# A nanobody interface on Aliarcobacter Rad50

## The target surface

The binder covered a largely helical face of the DNA repair protein Rad50 from Aliarcobacter, where acidic and basic side chains lay among hydrophobic ones. The target sequence may represent a single domain. All structures and binding changes reported here were computational predictions, not observations.

Target sequence: MITIQMKLKDIIEKIMIPKSKAFLNELDEMIKNHSSSEDDLEAKKDMEYFLEELQTILKAIDNNQINDKEAEEIYEKINFMLEMHENIHLDN

Starting nanobody (VHH): QVQLQESGGGLVQAGGSLRLSCAVSGIDISSVMNYWYRQAPGKQRELVAIIIIQNLKDYADSAKGRFTISRDNTKNTVYLQMDNLKPEDTAVYYCNAQNLLGEYWGQGTQVTVSS

Computed backbone of the complex, before any changes:
Amino acid sequence: MITIQMKLKDIIEKIMIPKSKAFLNELDEMIKNHSSSEDDLEAKKDMEYFLEELQTILKAIDNNQINDKEAEEIYEKINFMLEMHENIHLDN
Amino acid sequence: QVQLQESGGGLVQAGGSLRLSCAVSGIDISSVMNYWYRQAPGKQRELVAIIIIQNLKDYADSAKGRFTISRDNTKNTVYLQMDNLKPEDTAVYYCNAQNLLGEYWGQGTQVTVSS
């Protein structure tokens, strides 16, 4: 039986963490090459907090500390973020 | 203890401008997504603007081109700059902060736009 906790763990591990790490690597390259803006430095801090939060949630799932309602709310927030990311694009 | 305090509301003539502030204490605004909502009498609360990270912002259609969400990390404060205000913008405006694990609301600030 697939639980909401299992769906949440899967989207975090297979989508959110890889995407977040890839974005951080892009920001780190811009900083390293002196091509970053102040907004990019702030975005890096935002993403570091987000990655820490994702790891905290994974630990909480593994420790049975997240009930169905809480997992559904987190899952909905993640899907909203993915929809925002897909809808925001460089307008060519 | 996380607290959100809105300020900057008031009465303004149509076509005017206001800047709303949301002072956040008890949590770093880099760790949350920030929202502005509004609710007019007899209407449902609606999203006006969101900042997920510094580089990722969005607006309701009614606000695009007139409102700008921003933040100042040194003051731990979120702003909503509202330009070219219309009577239809009259509402209580609420600051909201969320991360994946929590959600926090301010008490709201009244914006009244007279014709």

Residues were numbered sequentially along each chain, not by an antibody scheme. Every change was made in the nanobody, on the running best of that round.

## CDR3 and its neighboring loops

In round 1, p.Gln54Arg, p.Lys57Tyr and p.Leu100Val were a large predicted loss for binding. In CDR2, Gln54 had hydrogen-bonded to target Asp39 and Asp46, while Lys57 had been peripheral. In CDR3, Leu100 had nestled among target Phe50, Ile57, Ile74 and Ile78. The variant had no reliable pose, leaving the cause unresolved.

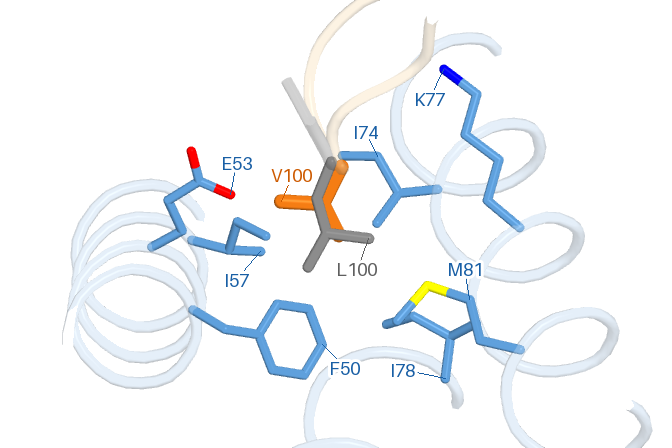
The p.Leu100Val change near target Phe50, Ile57 and Ile74, with the old side chain gray, the new one orange and target residues blue. Throughout, dashed lines are the polar contacts of just the one model drawn; some don't hold up in repeat predictions, and the text doesn't count them.

Round 2 paired p.Ser30Arg with p.Leu100Val and was predicted to underperform the running best by a wide margin. Ser30, in CDR1, had hydrogen-bonded to target Asp46 beside Lys45. No dependable pose emerged, and the shared valine, shorter than leucine, became a suspect.

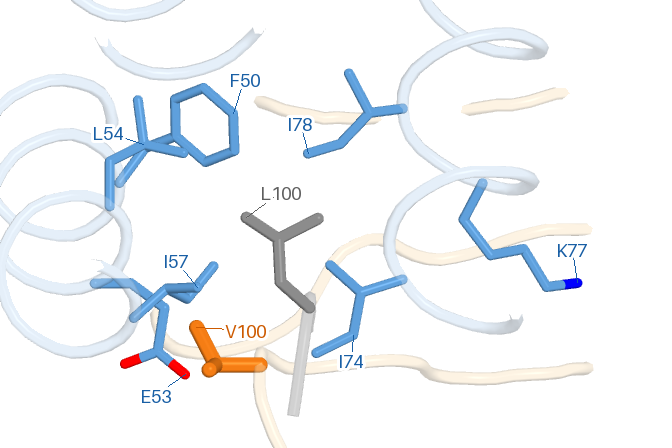
The p.Leu100Val change with target Phe50, Leu54, Ile57 and Ile78.

In the round 3 variant, p.Asn99Tyr with p.Leu100Phe, modelled binding was weaker than in the running best. Both residues had made backbone hydrogen bonds, Asn99 to target Lys77 and Leu100 to target Glu53. These vanished as the nanobody took a different pose, with Tyr99 against target Met81 and Met84, and Phe100 reaching target Met16 and His85. The original arrangement may not have accommodated both rings.

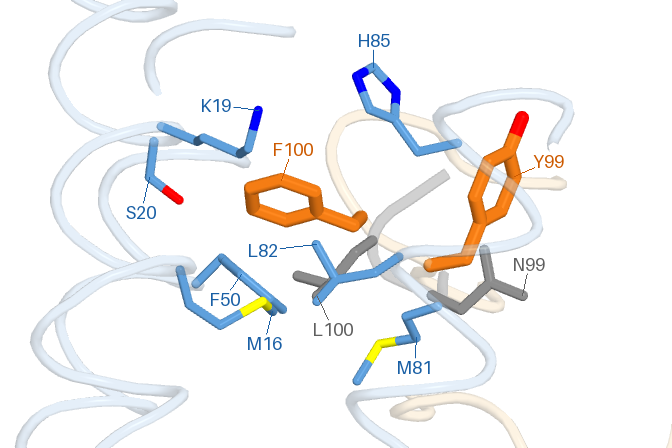
The p.Leu100Phe and p.Asn99Tyr changes near target Met16, Phe50 and Met81, with the old binder laid onto the new pose.

The predicted outcome of round 4, p.Ser31Asp with p.Tyr35Trp, was a loss relative to the running best. Both CDR1 positions kept their partners, target Tyr49 and Phe80 respectively. However, binder Asp28 and Ser30 lost contact with Tyr49, which new contacts elsewhere apparently did not offset.

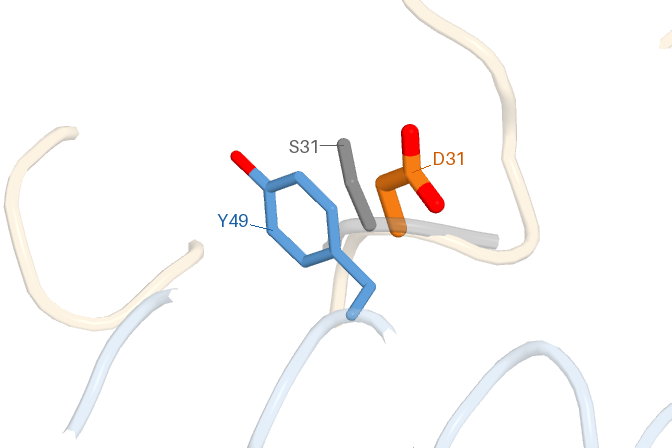
The p.Ser31Asp change beside target Tyr49.

In round 5, p.Tyr35Gln, p.Asn55Pro and p.Leu100Phe were a loss for computed binding. Phe100 occupied the leucine's site and added target Leu54, Lys77 and Met81, so a ring could fit there. Gln35, however, gave up target Phe80, and Pro55, lacking a polar side chain, gave up a hydrogen bond to target Asp40. Those departures may have outweighed the extra packing.

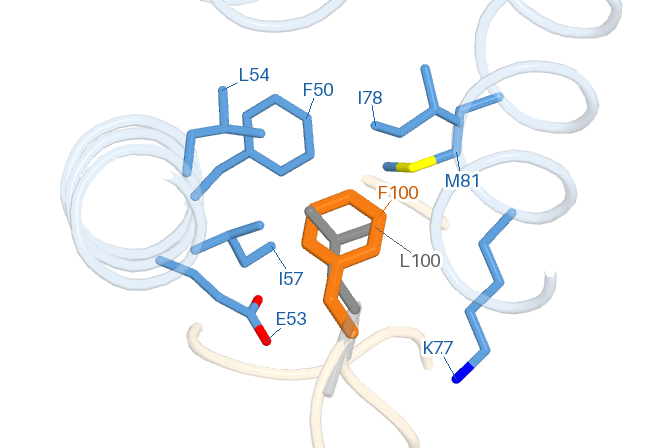
The p.Leu100Phe change among target Phe50, Leu54, Ile78 and Met81.

Round 6 combined p.Ser31Gly with p.Leu100Asn and fell far below the running best in predicted binding. No pose could be assigned with confidence. Glycine removed a side chain that had touched target Tyr49, and asparagine's polar amide probably suited the hydrophobic site poorly.

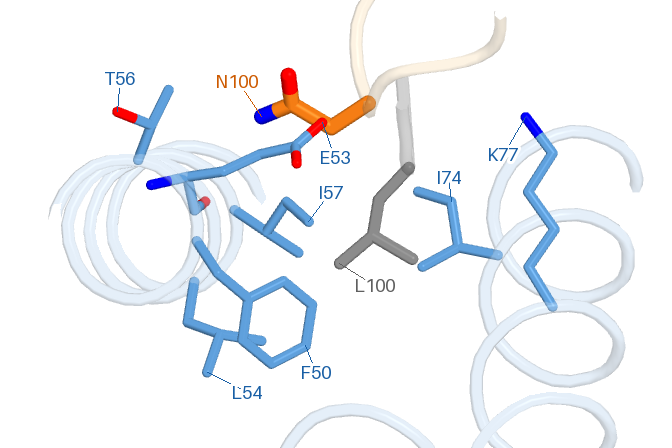
The p.Leu100Asn change near target Phe50, Ile57 and Ile74, with the variant laid onto the earlier pose.

## CDR1 and the CDR3 backbone

With p.Ser30His and p.Gly102Ser in round 7, modelled binding was stronger than in the running best. His30 gave up serine's hydrogen bond to target Asp46 but formed one to Glu42, while lying against target Lys45, Asp46 and Tyr49. Binder framework residue Asn73 also bonded to Glu42. Position 102 only grazed target Lys77 before and after, so the histidine's longer reach was the likelier explanation, though it was not tested alone. Both changes were carried forward.

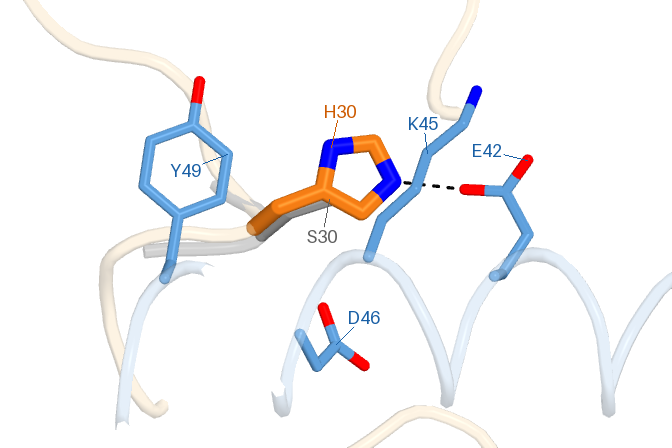
The p.Ser30His change with target Glu42, Lys45, Asp46 and Tyr49.

For round 8, p.Leu100Val with p.Ser102Thr, the computed outcome against the new running best was a large loss. Both new residues made backbone hydrogen bonds to target Lys77, but Val100 no longer reached target Phe50, despite adding Met81. Valine had now appeared in three poor variants with different partners, suggesting that its shorter, β-branched side chain fitted the site badly.

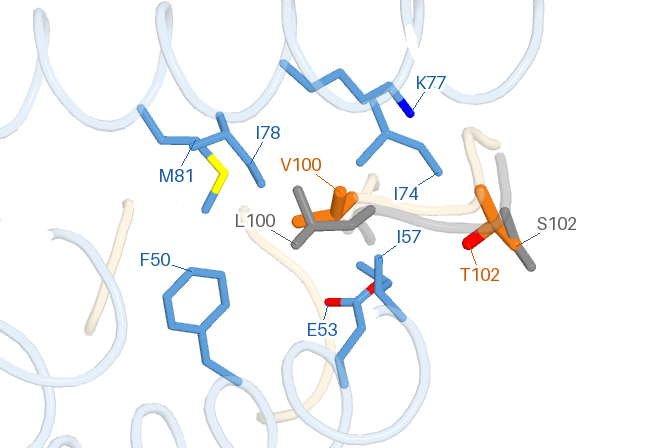
The p.Leu100Val and p.Ser102Thr changes near target Phe50, Glu53 and Lys77.

## Charged and polar edges of the site

In round 9, p.Ile50Val, p.Asp58Lys and p.Leu101Arg were a predicted gain for binding. Arg101 kept leucine's backbone bond to target Glu53 and its packing against Ile57, and added a salt bridge to target Glu70. In CDR2, Lys58 stayed against target Met84 and bonded to the backbone of Asn87, while the smaller Val50 lost target Phe80. Added positive charge plausibly suited this acidic target, although no single change could be credited. All three were kept.

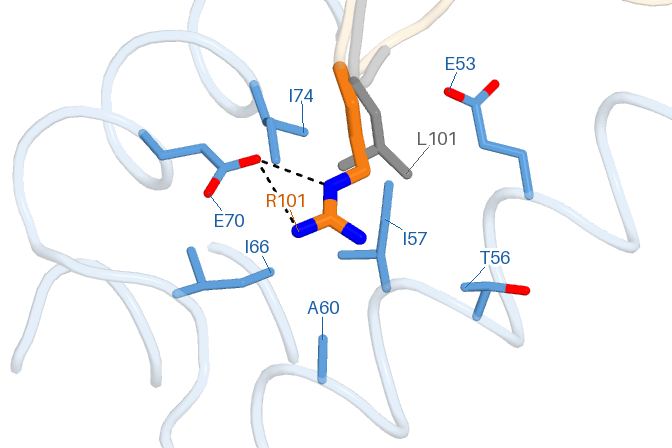
The p.Leu101Arg change with target Glu53, Ile57 and Glu70.

Round 10 introduced p.Asn55Ser and p.Asn99Ser, and roughly matched the running best in predicted binding. Ser55 lost asparagine's hydrogen bond to target Asp40, and binder Gln54 lost its bond to target Asp39. Ser99 kept the backbone bond to target Lys77 and gained a hydrogen bond to Glu53. These effects may have cancelled, and neither change was retained.

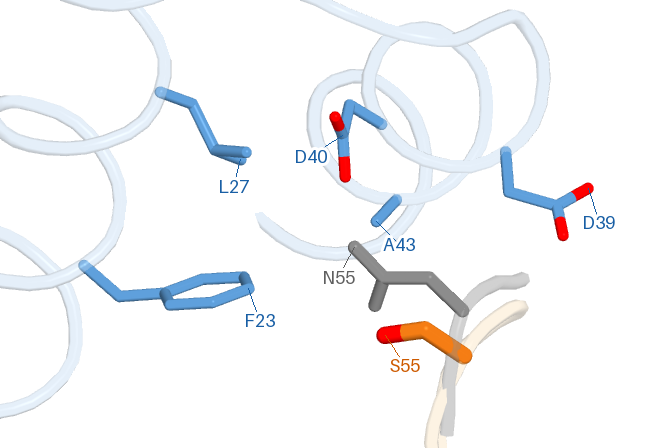
The p.Asn55Ser change near target Asp39, Asp40 and Ala43.

In the round 11 variant, p.Asn99Trp with p.Leu100Gly, binding was predicted to be far weaker than in the running best. The pose was undetermined. Glycine left nothing to fill the site by target Phe50 and Ile57, and the bulky tryptophan may have disturbed the backbone bonds to target Glu53 and Lys77.

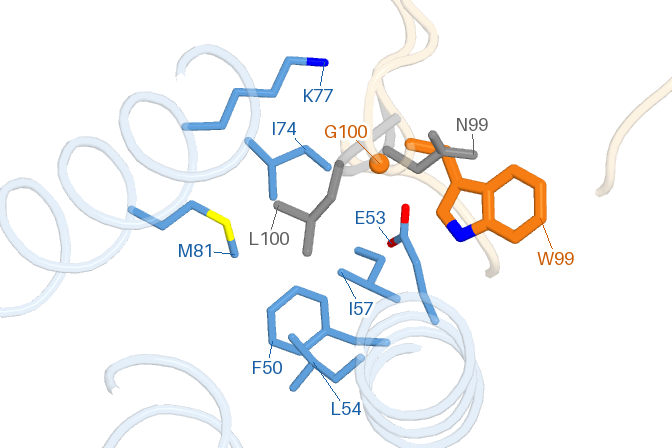
The p.Leu100Gly and p.Asn99Trp changes near target Phe50, Glu53 and Lys77, with the variant laid onto the earlier pose.

The modelled outcome of round 12, p.Asp28Gln, p.Gln98Asp and p.Arg101Phe, was a large loss. The pose shifted, and Gln28 lacked aspartate's contact with target Tyr49. Asp98 formed a salt bridge to target Lys77, which glutamine had only brushed. Phe101 lay against target Thr56 and Ile57 but lost the Glu70 salt bridge and the Glu53 backbone bond. The new charge pair evidently did not compensate.

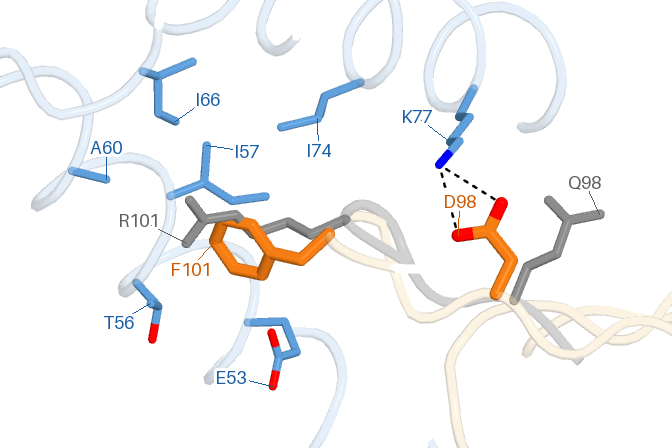
The p.Arg101Phe and p.Gln98Asp changes near target Thr56, Ile57 and Lys77.

In round 13, p.Leu100Tyr and p.Ser102Glu were a large loss for predicted binding. Leu100 and Ser102 had both made backbone bonds to target Lys77, and the variant yielded no trustworthy pose. Burying tyrosine's hydroxyl, or adding a carboxylate to an already acidic interface, could have been responsible.

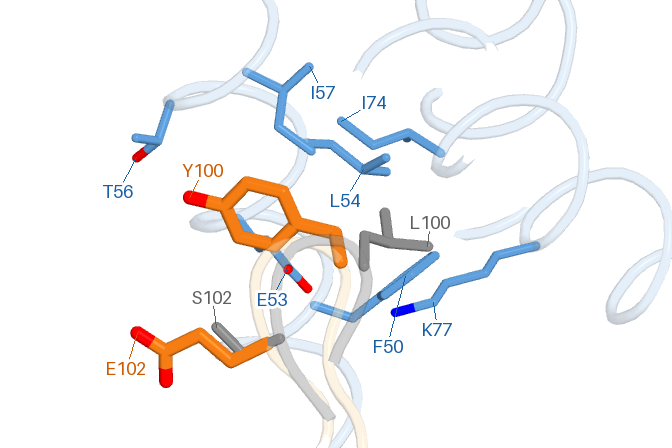
The p.Leu100Tyr and p.Ser102Glu changes near target Phe50, Ile57 and Lys77, with the variant laid onto the earlier pose.

## The surface around target Tyr49 and Glu53

Round 14, comprising p.Asp28Thr, p.Lys57Tyr and p.Asn99Thr, was predicted to outperform the running best. Like serine earlier, Thr99 hydrogen-bonded to target Glu53 while keeping the backbone bond to Lys77, suggesting that a small hydroxyl side chain suited this spot. Thr28 still touched target Tyr49, without aspartate's hydrogen bond or negative charge, and position 57 remained peripheral. Binder His30 gained a bond to target Asp46, and binder Tyr35 packed against target Phe80. The contributions could not be separated, and all three changes were carried forward.

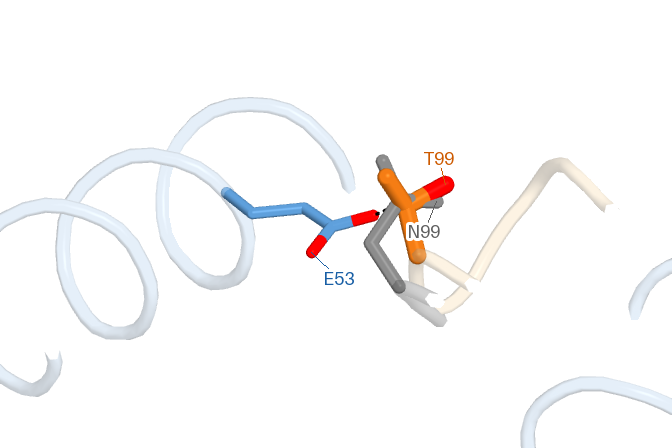
The p.Asn99Thr change beside target Glu53.

With p.Asn55Tyr, p.Thr99Asp and p.Arg101Gly in round 15, computed binding was far weaker than in the running best. No reliable pose was found. Asn55 had been bonded to target Asp39, aspartate at 99 would probably repel target Glu53, and glycine at 101 could not pair with target Glu70.

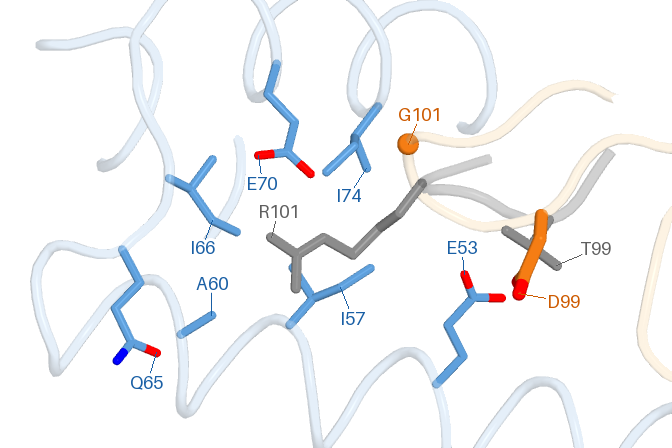
The p.Arg101Gly and p.Thr99Asp changes near target Glu53, Ile66 and Glu70, with the variant laid onto the earlier pose.

For round 16, p.His30Ile, p.Tyr35Met and p.Leu100Asn, the predicted outcome was a large loss. The pose was again uncertain. Isoleucine could not reproduce histidine's hydrogen bonds to target Glu42 and Asp46, methionine removed the ring facing target Phe80, and asparagine again put a polar group in the leucine's site.

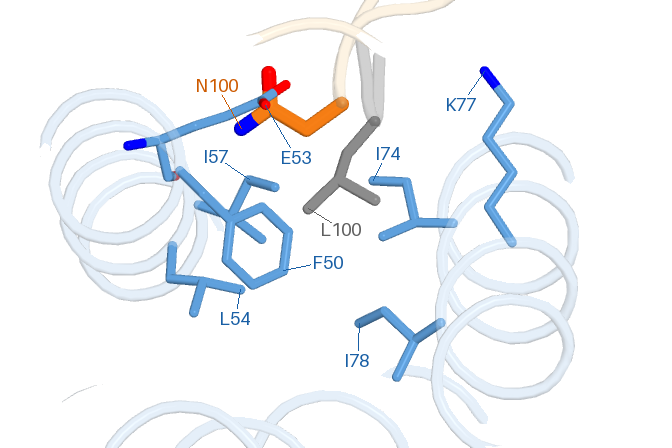
The p.Leu100Asn change near target Phe50, Leu54 and Ile57, with the variant laid onto the earlier pose.

## CDR2 and the outer contacts

In round 17, p.Thr28His and p.Ile52Ala were approximately neutral for predicted binding. His28 lost threonine's contact with target Tyr49, and Ala52 kept target Met84 but not Met81. Binder His30 lost target Glu42, while binder Val32 gained target Phe50 and Met81, perhaps in compensation. Neither change was kept.

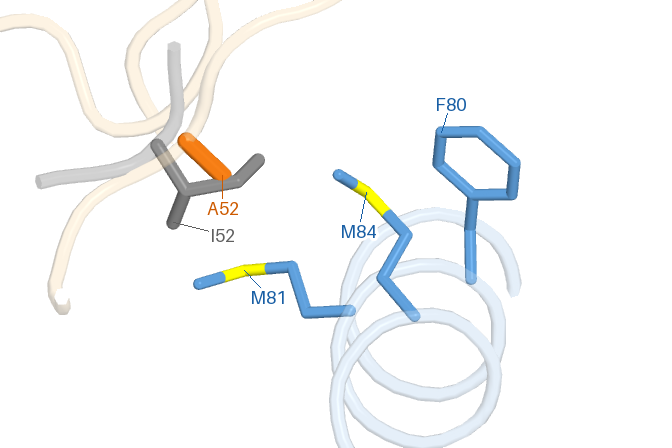
The p.Ile52Ala change with target Phe80, Met81 and Met84.

Round 18, p.Gln54Asn with p.Arg101Asn, stood far below the running best in modelled binding. The shorter Asn54 touched target Phe23 instead of Asp39, Glu42 and Ala43, and lost the backbone bond to Asp46. Asn101 touched target Ile74 but lost arginine's bonds to Glu53 and Glu70. Both positions appeared to need more reach, though the two effects were confounded.

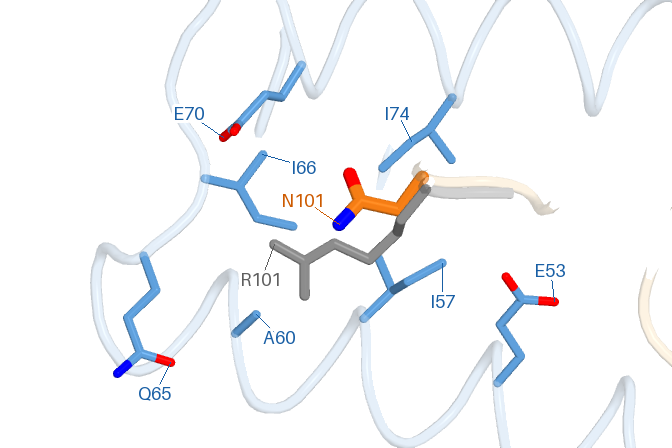
The p.Arg101Asn change near target Glu53, Glu70 and Ile74.

## The final design and the target's preferences

The best design overall came from round 14. It carried p.Asp28Thr, p.Ser30His, p.Ile50Val, p.Lys57Tyr, p.Asp58Lys, p.Asn99Thr, p.Leu101Arg and p.Gly102Ser. Its modelled interface was confident, and it was predicted to bind far better than the start.

Final sequence: QVQLQESGGGLVQAGGSLRLSCAVSGITIHSVMNYWYRQAPGKQRELVAVIIIQNLYKYADSAKGRFTISRDNTKNTVYLQMDNLKPEDTAVYYCNAQTLRSEYWGQGTQVTVSS

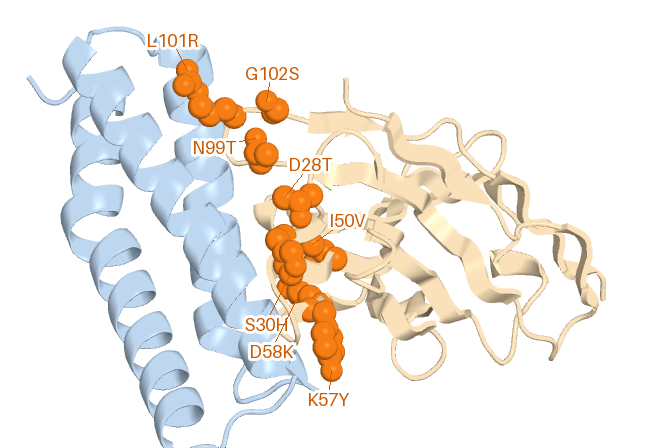
The final complex, with the target pale blue, the binder pale orange and side chains differing from the start as orange spheres.

The predictions favored a CDR3 anchored by Leu100 against target Phe50 and Ile57, with backbone bonds to target Glu53 and Lys77. Every variant replacing that leucine fared worse, although each carried other changes. Beside it, they favored a small hydroxyl residue at 99 for target Glu53 and a long cationic one at 101 for target Glu70.

At the acidic patch of target Asp39, Glu42 and Asp46, the preferred designs presented polar or basic binder residues: His30, Gln54, Asn55, and framework Arg71 and Asn73. They also kept Tyr35 facing target Phe80, and Lys58 and modest hydrophobic side chains against target Met84. Binder positions 28 and 52 appeared more tolerant.

The predictions disfavored smaller, polar or aromatic replacements for Leu100, bulky rings at 99, loss of Arg101 and added acidic residues. Because changes always came in groups, these preferences remained inferences from combinations.